# Designing a minibinder for a phage portal protein

The target was a phage portal protein from unclassified Candidatus Arthromitus, possibly a single domain of it.

Target sequence: MEYKKLKLEDLINKAGEKKGDKYVEIYIKRLDATIKAKEPDNTLILESIDILKENAHESDLHLVYNSIIEPNIKDSTLHEAYNVSRPLEILDEIFSLGEISNIAKTLLKNSGYEDNSVKLVEDIKN

Starting binder sequence: SDYIERMSVSQLLTAAYLMLRDLVIERERNGGEGPDSEEDQETLRIVEELLDEAKKRMREEEQN

The predicted pose of the binder on its target:
Amino acid sequence: MEYKKLKLEDLINKAGEKKGDKYVEIYIKRLDATIKAKEPDNTLILESIDILKENAHESDLHLVYNSIIEPNIKDSTLHEAYNVSRPLEILDEIFSLGEISNIAKTLLKNSGYEDNSVKLVEDIKN
Amino acid sequence: SDYIERMSVSQLLTAAYLMLRDLVIERERNGGEGPDSEEDQETLRIVEELLDEAKKRMREEEQN
């Protein structure tokens, strides 16, 4: 087994590259369709945690509303069609309570809850 | 506690969210009361530790 050693020039070559936003597609069985969402950044997760202390559903709405990229659920024509006055309420019109909860969990678990991101190379000391 | 040093900010926040979410949902099911058990209080203490570390690192990143 042979691992590539990370070199200084590899890091320098990456220095001009912005870490890209990571996107996921989530299948919604009831709708037989997918949505596209951006993995939440740390600021959004922290904002959602503050809301979570008061209301779990409201926290999930905040997280999901600010993560969905397609369809554009922020579109004002869509909000007018569903007669919503508070923007987050559009999610309650489109998705069930369980669907919103599951989307929120999926976004969080996919965003980097991977235990295998690093590991020791065995037998280094021997 | 030792594992907190090895977690990224994102991992700290994700763990805190999921753990806190479970407590809040249980409280909502129980009519807004709780958490009262020693286990629930230990969970909340862990959540606060994760959040405190994540916020500390986020502030340090903003200052640079």

All structures and effects on binding described here are computed predictions, presumably reasonable but not measured.

## The two contacting helices

The M58K variant, set against the starting baseline, was predicted to be a weaker binder. Met58, on the binder's third helix, had packed against target Asn42 and Leu46. Lysine kept only Leu46, while binder Val9 also lost Asn42 and binder Leu13 shifted from target Ile49 to Leu46. A charged tip probably suited this patch less well than methionine's nonpolar one.

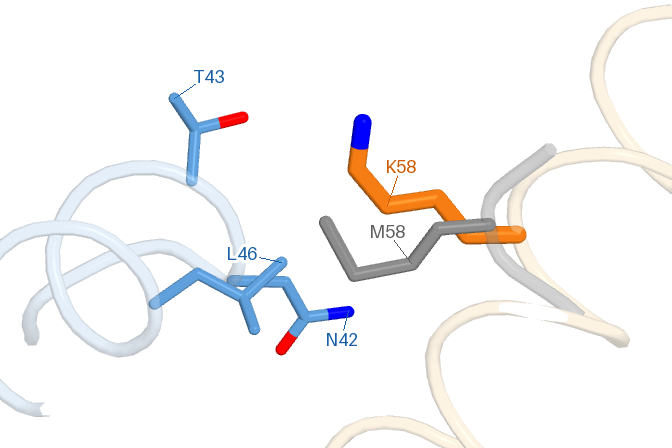
M58K beside target Asn42, Thr43 and Leu46, with the old side chain gray, the new one orange and target residues blue. Each close-up shows one of several predicted models, with close polar atoms joined by dashes; the description keeps to bonds found in a majority of the models.

Predicted binding after R21L was essentially unchanged. Arg21, on the binder's second helix, had formed a salt bridge with target Asp60 and a hydrogen bond with Ser101, but lay near the like charge of Lys105. Leucine retained only the packing against target Leu52, and binder Thr14 gained a hydrogen bond to the target's Leu108 backbone. Relief of repulsion may have offset the lost bonds, and the baseline kept arginine.

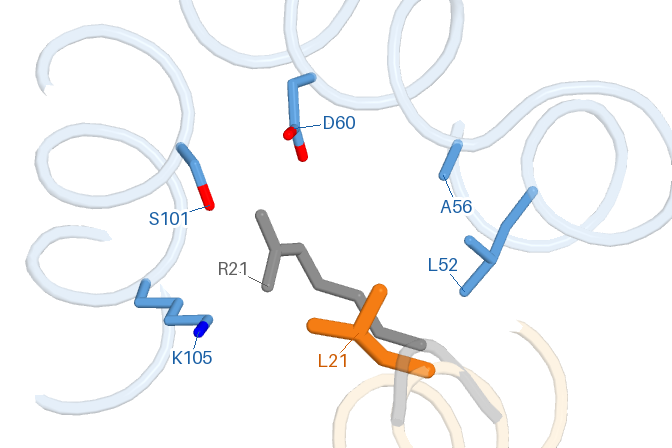
R21L with target Leu52, Ala56, Asp60, Ser101 and Lys105.

For K55L, the computed verdict was detrimental. Binder Lys55, on the third helix, had rested against target Leu46, close to the positive charge of target Lys53. Leucine preserved the packing and removed the potential repulsion, so the contacts did not explain the loss.

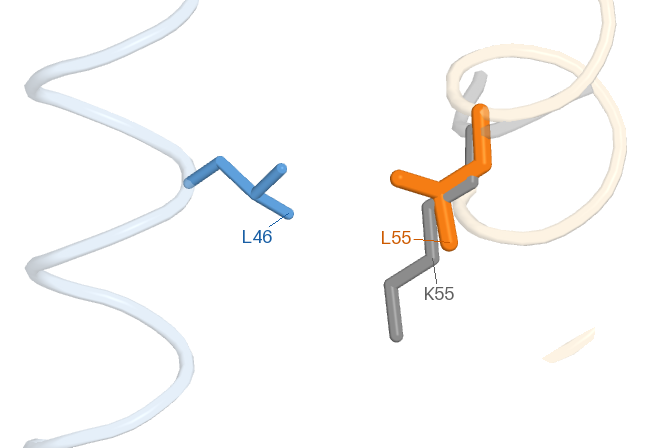
K55L next to target Leu46.

The binder bearing E28V was predicted to hold the target less well than the baseline. Glu28, far along the second helix, had made a hydrogen bond to the backbone of target Ala56. Valine's side chain cannot form such a bond and found no lasting contact, which probably accounted for the decline.

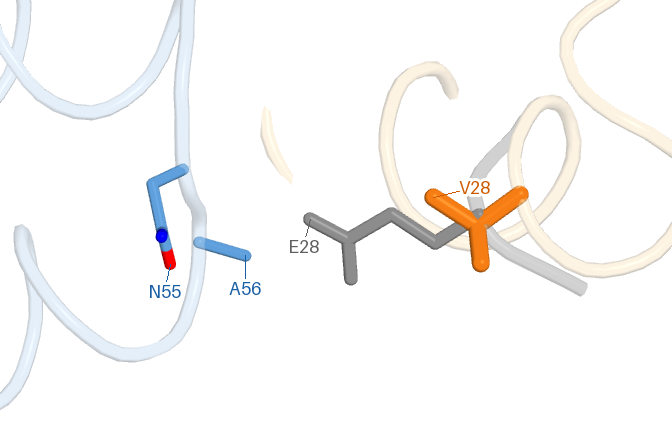
E28V near target Asn55 and Ala56.

## Around target Leu46 and Ile49

When V9A+L51R+K55N was introduced, predicted binding was greatly weakened. In the binder, Ala9 only grazed target Asn42, against which valine had packed, while Asn55 still met target Leu46. Leu51, on the third helix, had covered target Ile49; arginine instead contacted Leu46 and formed a salt bridge with Asp50, near the like charge of Lys53. Lost nonpolar packing may have outweighed the new bridge, though no single mutation could be blamed.

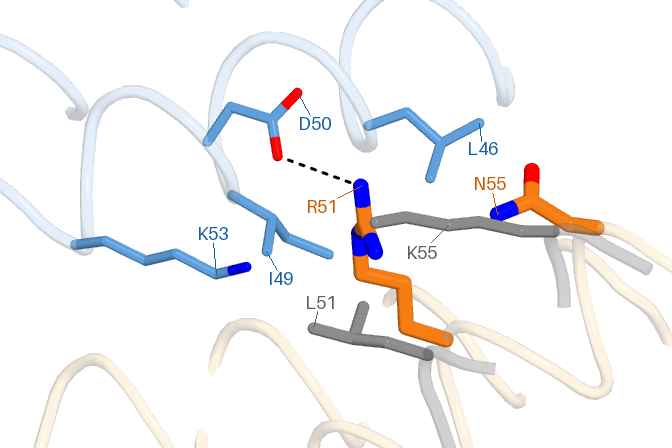
L51R and K55N with target Leu46, Ile49, Asp50 and Lys53.

L51W was expected to lower affinity sharply. Tryptophan kept leucine's contact with target Ile49 and extended it to Leu46 and Lys53, but elsewhere binder Leu18 parted from target Lys109. The bulky ring may have disturbed how the helices sat on the target. Touching more of a surface need not mean fitting it better.

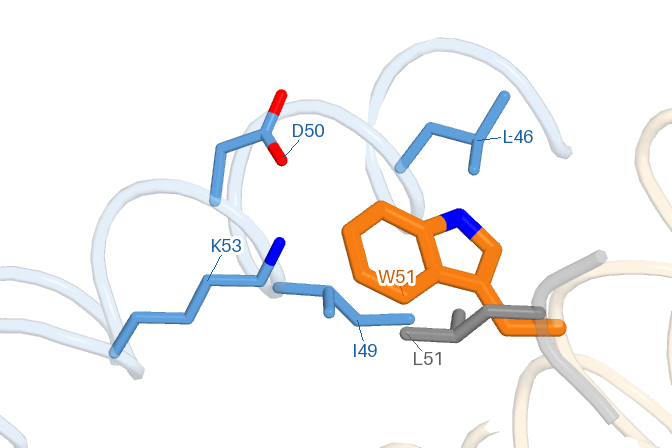
L51W with target Leu46, Ile49, Asp50 and Lys53.

## Along the binder's second helix

The V9I+E28L+M58N variant was a far weaker binder than the baseline in the prediction. Binder Ile9 still packed against target Asn42, but Leu28 gave up the bond to the Ala56 backbone, and the short Asn58 lost Asn42 and scarcely reached Leu46. Binder Tyr17 also lost its hydrogen bond to target Asp60. The result agreed with the earlier losses at positions 28 and 58, although the individual shares were unknown.

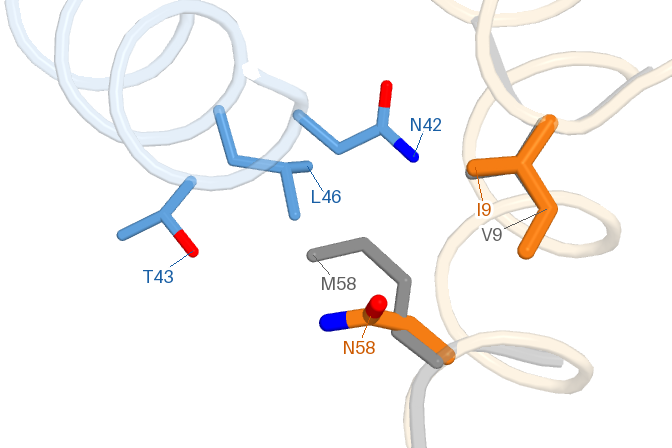
M58N and V9I with target Asn42, Thr43 and Leu46.

Modelled binding after T14L+L20M+L51V was much reduced. Each new binder residue retained its predecessor's target partner: Leu14 met Leu108, Val51 met Ile49, and Met20 met Leu52 while also reaching Lys53. Binder Leu13 lost target Ile45, but such modest changes did not readily explain so large a drop or reveal which mutation caused it.

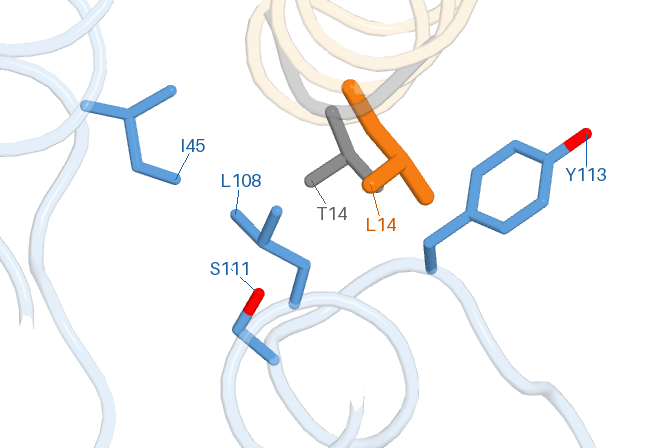
T14L with target Ile45, Leu108, Ser111 and Tyr113.

The E28H variant was computed to be detrimental. Although histidine can form hydrogen bonds, it did not reproduce glutamate's bond to the target's Ala56 backbone or settle against any other target residue. A new bond from binder Thr14 to the target's Leu108 backbone did not compensate. Together with valine and leucine, this suggested that the position needed glutamate's particular reach and geometry.

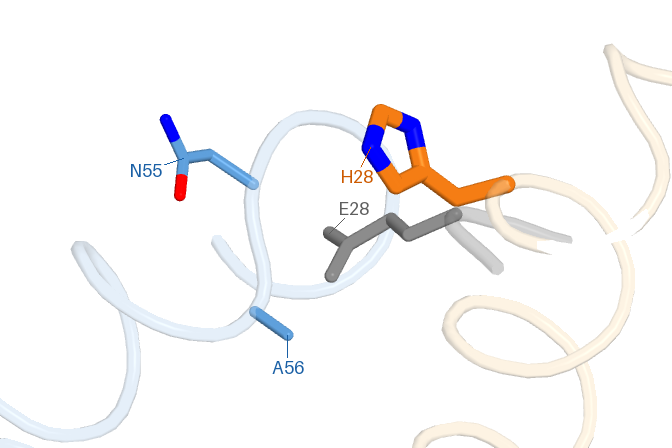
E28H near target Asn55 and Ala56.

The binder bearing R21H was predicted to hold the target better, and it became the new baseline. Histidine kept the packing against target Leu52, added Ala56 and replaced the Asp60 salt bridge with a hydrogen bond. The bond to Ser101 disappeared, as did the like-charge pairing with Lys105, and binder Ile25 came to rest on target Ala56. Leucine had also removed the charge, without benefit, so histidine's advantage probably lay in doing so while still engaging Asp60 and packing more broadly.

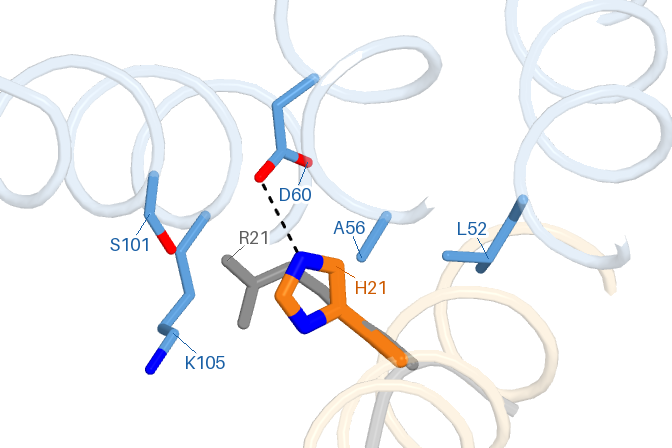
R21H with target Leu52, Ala56, Asp60, Ser101 and Lys105.

When D22P+I25V+E42A was introduced into this baseline, predicted binding improved, and all three mutations were carried forward with His21. Binder positions 22 and 42, on the second and third helices, had no persistent target contact before or after, and Val25 only brushed target Ala56, where isoleucine had packed. The contacts therefore did not explain the gain. Removing two negative charges or altering the helix with proline might have mattered, but neither was tested separately.

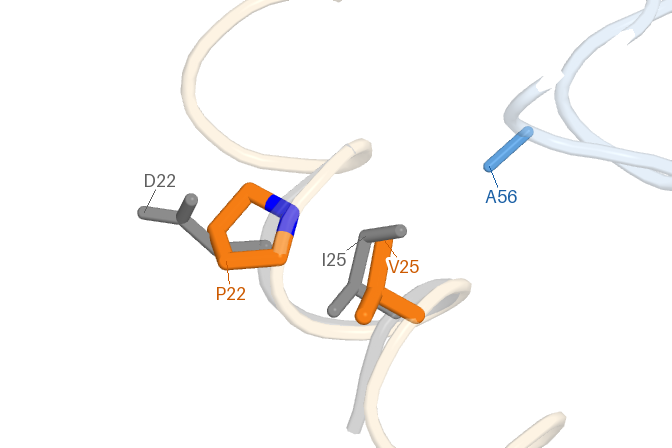
I25V and D22P with target Ala56.

A16R was expected to lower affinity greatly. Ala16, on the binder's second helix, had only just reached target Ile49. Arginine packed against it, but binder Leu51 lost its own contact with Ile49, and binder Lys55 left target Leu46. The long, charged side chain apparently crowded the third helix away from the target.

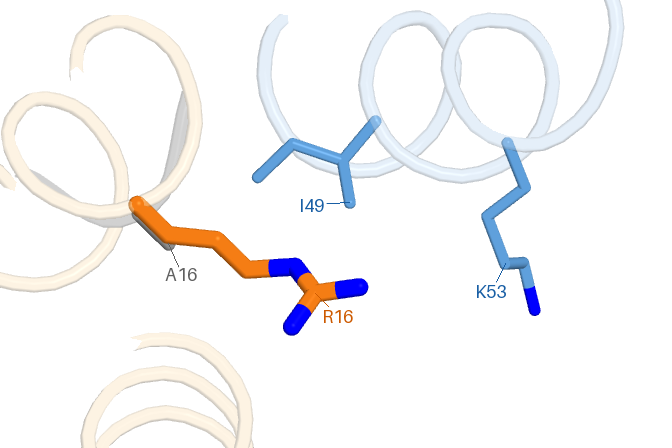
A16R beside target Ile49 and Lys53.

The A16L variant was also predicted to be a weaker binder than the baseline, though by less. Leucine packed against target Ile49 without breaking other contacts. Since both larger residues added this contact and both fared worse, size as well as charge seemed to matter, perhaps because there was little room beyond alanine's methyl group.

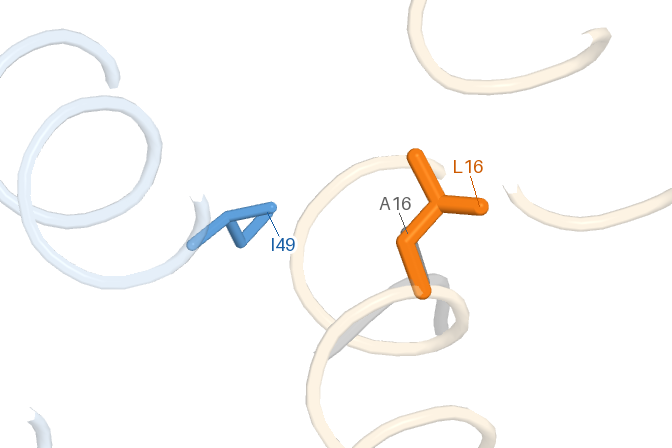
A16L beside target Ile49.

## Target Ser111 and the neighboring helices

Predicted binding after S10I+L18M+M58F was reduced. Ser10, early in the binder's second helix, had formed a hydrogen bond with the backbone of Ser111 in a target loop; isoleucine exchanged this for packing against Ile45 and Ser111. Binder Met18 extended leucine's contact with target Lys109 to Lys105 and Leu108, and Phe58 kept both of methionine's partners. Broader packing again brought no benefit, and the cause of the loss was not isolated.

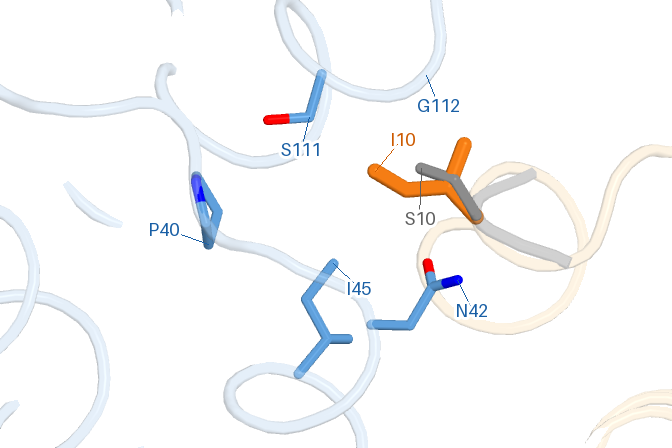
S10I with target Pro40, Asn42, Ile45, Ser111 and Gly112.

For S10L, the computed verdict was inconsequential, and serine stayed in the baseline. Leucine packed against target Ser111 in place of the backbone hydrogen bond, while binder Leu18 lost target Lys109. The bond thus appeared dispensable, and its loss alone was unlikely to explain the preceding variant.

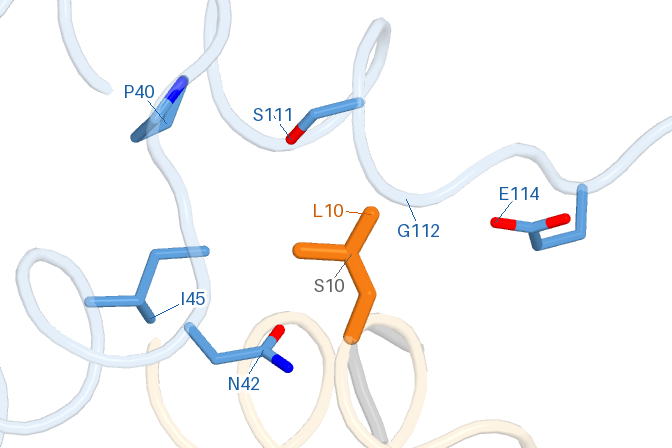
S10L with target Asn42, Ile45, Ser111, Gly112 and Glu114.

The binder bearing L13A+Y17E+M58Q was predicted to hold the target far less well than the baseline. Binder Tyr17 had packed against target Ser48, Ile49, Leu52, Ser59 and Leu108, with hydrogen bonds to Ser59 and Asp60. Glutamate bonded to Ser48 and still met Ile49 and Leu108, but lost the rest and brought a negative charge near Asp60. Binder Ala13 lost leucine's contacts with target Asn42 and Ile49, and Gln58 traded Asn42 for a hydrogen bond to Thr43. Removing the tyrosine was a plausible major cause, although it was never tested alone.

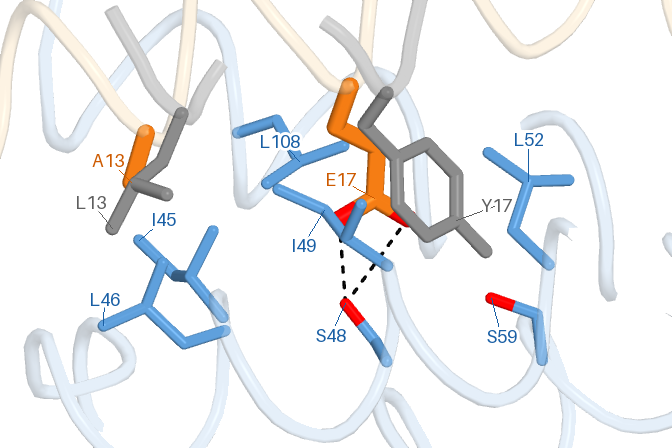
Y17E and L13A with target Ile45, Leu46, Ser48, Ile49, Leu52, Ser59 and Leu108.

When S10A+T14V+E48K was introduced, predicted binding was left essentially unchanged, and the mutations were not kept. Binder Ala10 lost the bond to target Ser111 and only skimmed Asn42, while Val14, similar in shape to threonine, still packed against Leu108. Binder Glu48 had been at the fringe of target Lys53, and its replacement made no lasting contact. These positions seemed tolerant, unless opposing effects had cancelled.

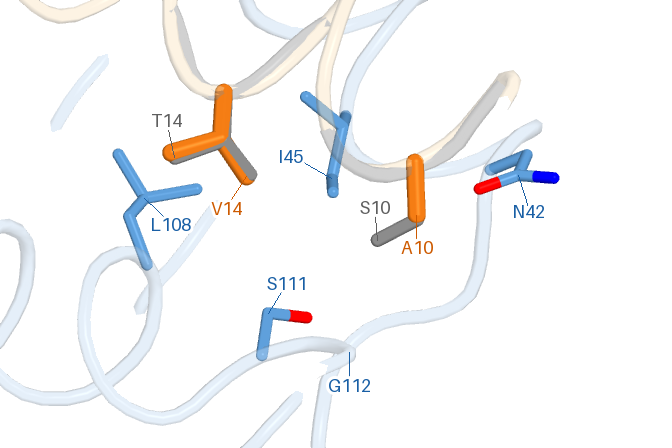
T14V and S10A with target Asn42, Ile45, Leu108, Ser111 and Gly112.

L51T+K55F+M58Y was expected to lower affinity. On the binder's third helix, Thr51 retained little of leucine's contact with target Ile49. Phe55 and Tyr58 both stayed on target Leu46, and tyrosine exchanged packing against Asn42 for a hydrogen bond to Thr43. Thinner coverage of Ile49 and Asn42 may have contributed, but the three effects could not be separated.

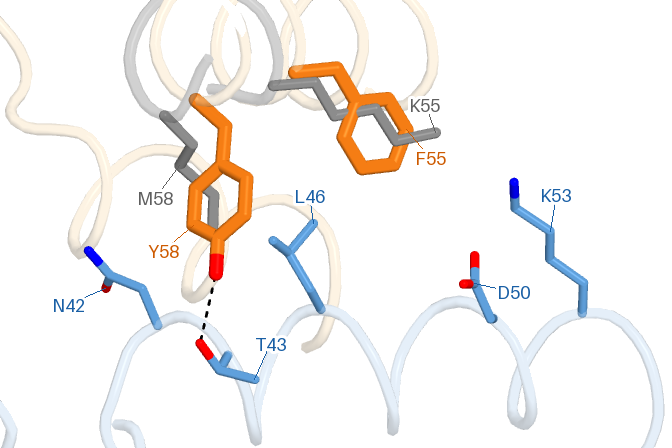
M58Y and K55F with target Asn42, Thr43, Leu46, Asp50 and Lys53.

## What the target favors

The best design overall carried R21H+D22P+I25V+E42A. It was predicted to bind far better than the starting design, and its interface was modelled with confidence.

Final binder sequence: SDYIERMSVSQLLTAAYLMLHPLVVERERNGGEGPDSEEDQATLRIVEELLDEAKKRMREEEQN

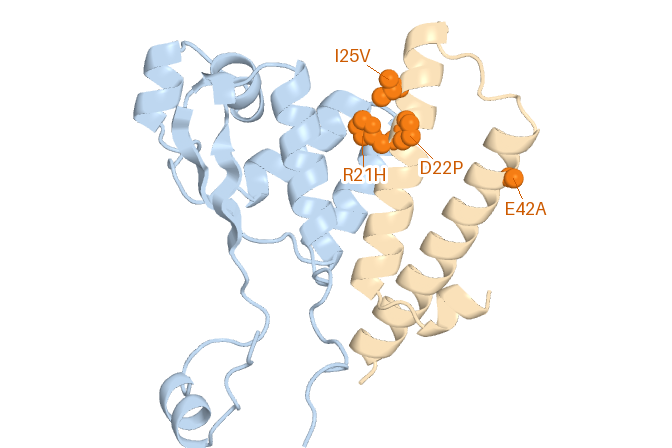
The final complex, with the target pale blue, the binder pale orange and side chains that differ from the start shown as orange spheres.

The predictions favored nonpolar side chains of moderate size along the target helix running from Asn42 to Leu52. Binder Val9, Leu13, Leu20, Val24, Leu51 and Met58 supplied this packing, and Tyr17 combined it with hydrogen bonds to target Ser59 and Asp60. Of these, only positions 51 and 58 were mutated singly, so the case for the others rested on contacts and combined variants.

Elsewhere in the binder, the predictions favored histidine at 21, bonding to target Asp60 without a full positive charge near Lys105, and glutamate at 28, reaching the target's Ala56 backbone. They preferred a small alanine at 16 and, for unclear reasons, lysine over leucine at 55. Pro22, Val25 and Ala42 were supported only as a set, while position 10 tolerated some change.

The predictions argued against added bulk at binder positions 16 and 51, lysine at 58 and loss of the hydrogen bond at 28. On this target, a new contact or salt bridge was no guarantee of better predicted binding, particularly when existing packing was disturbed.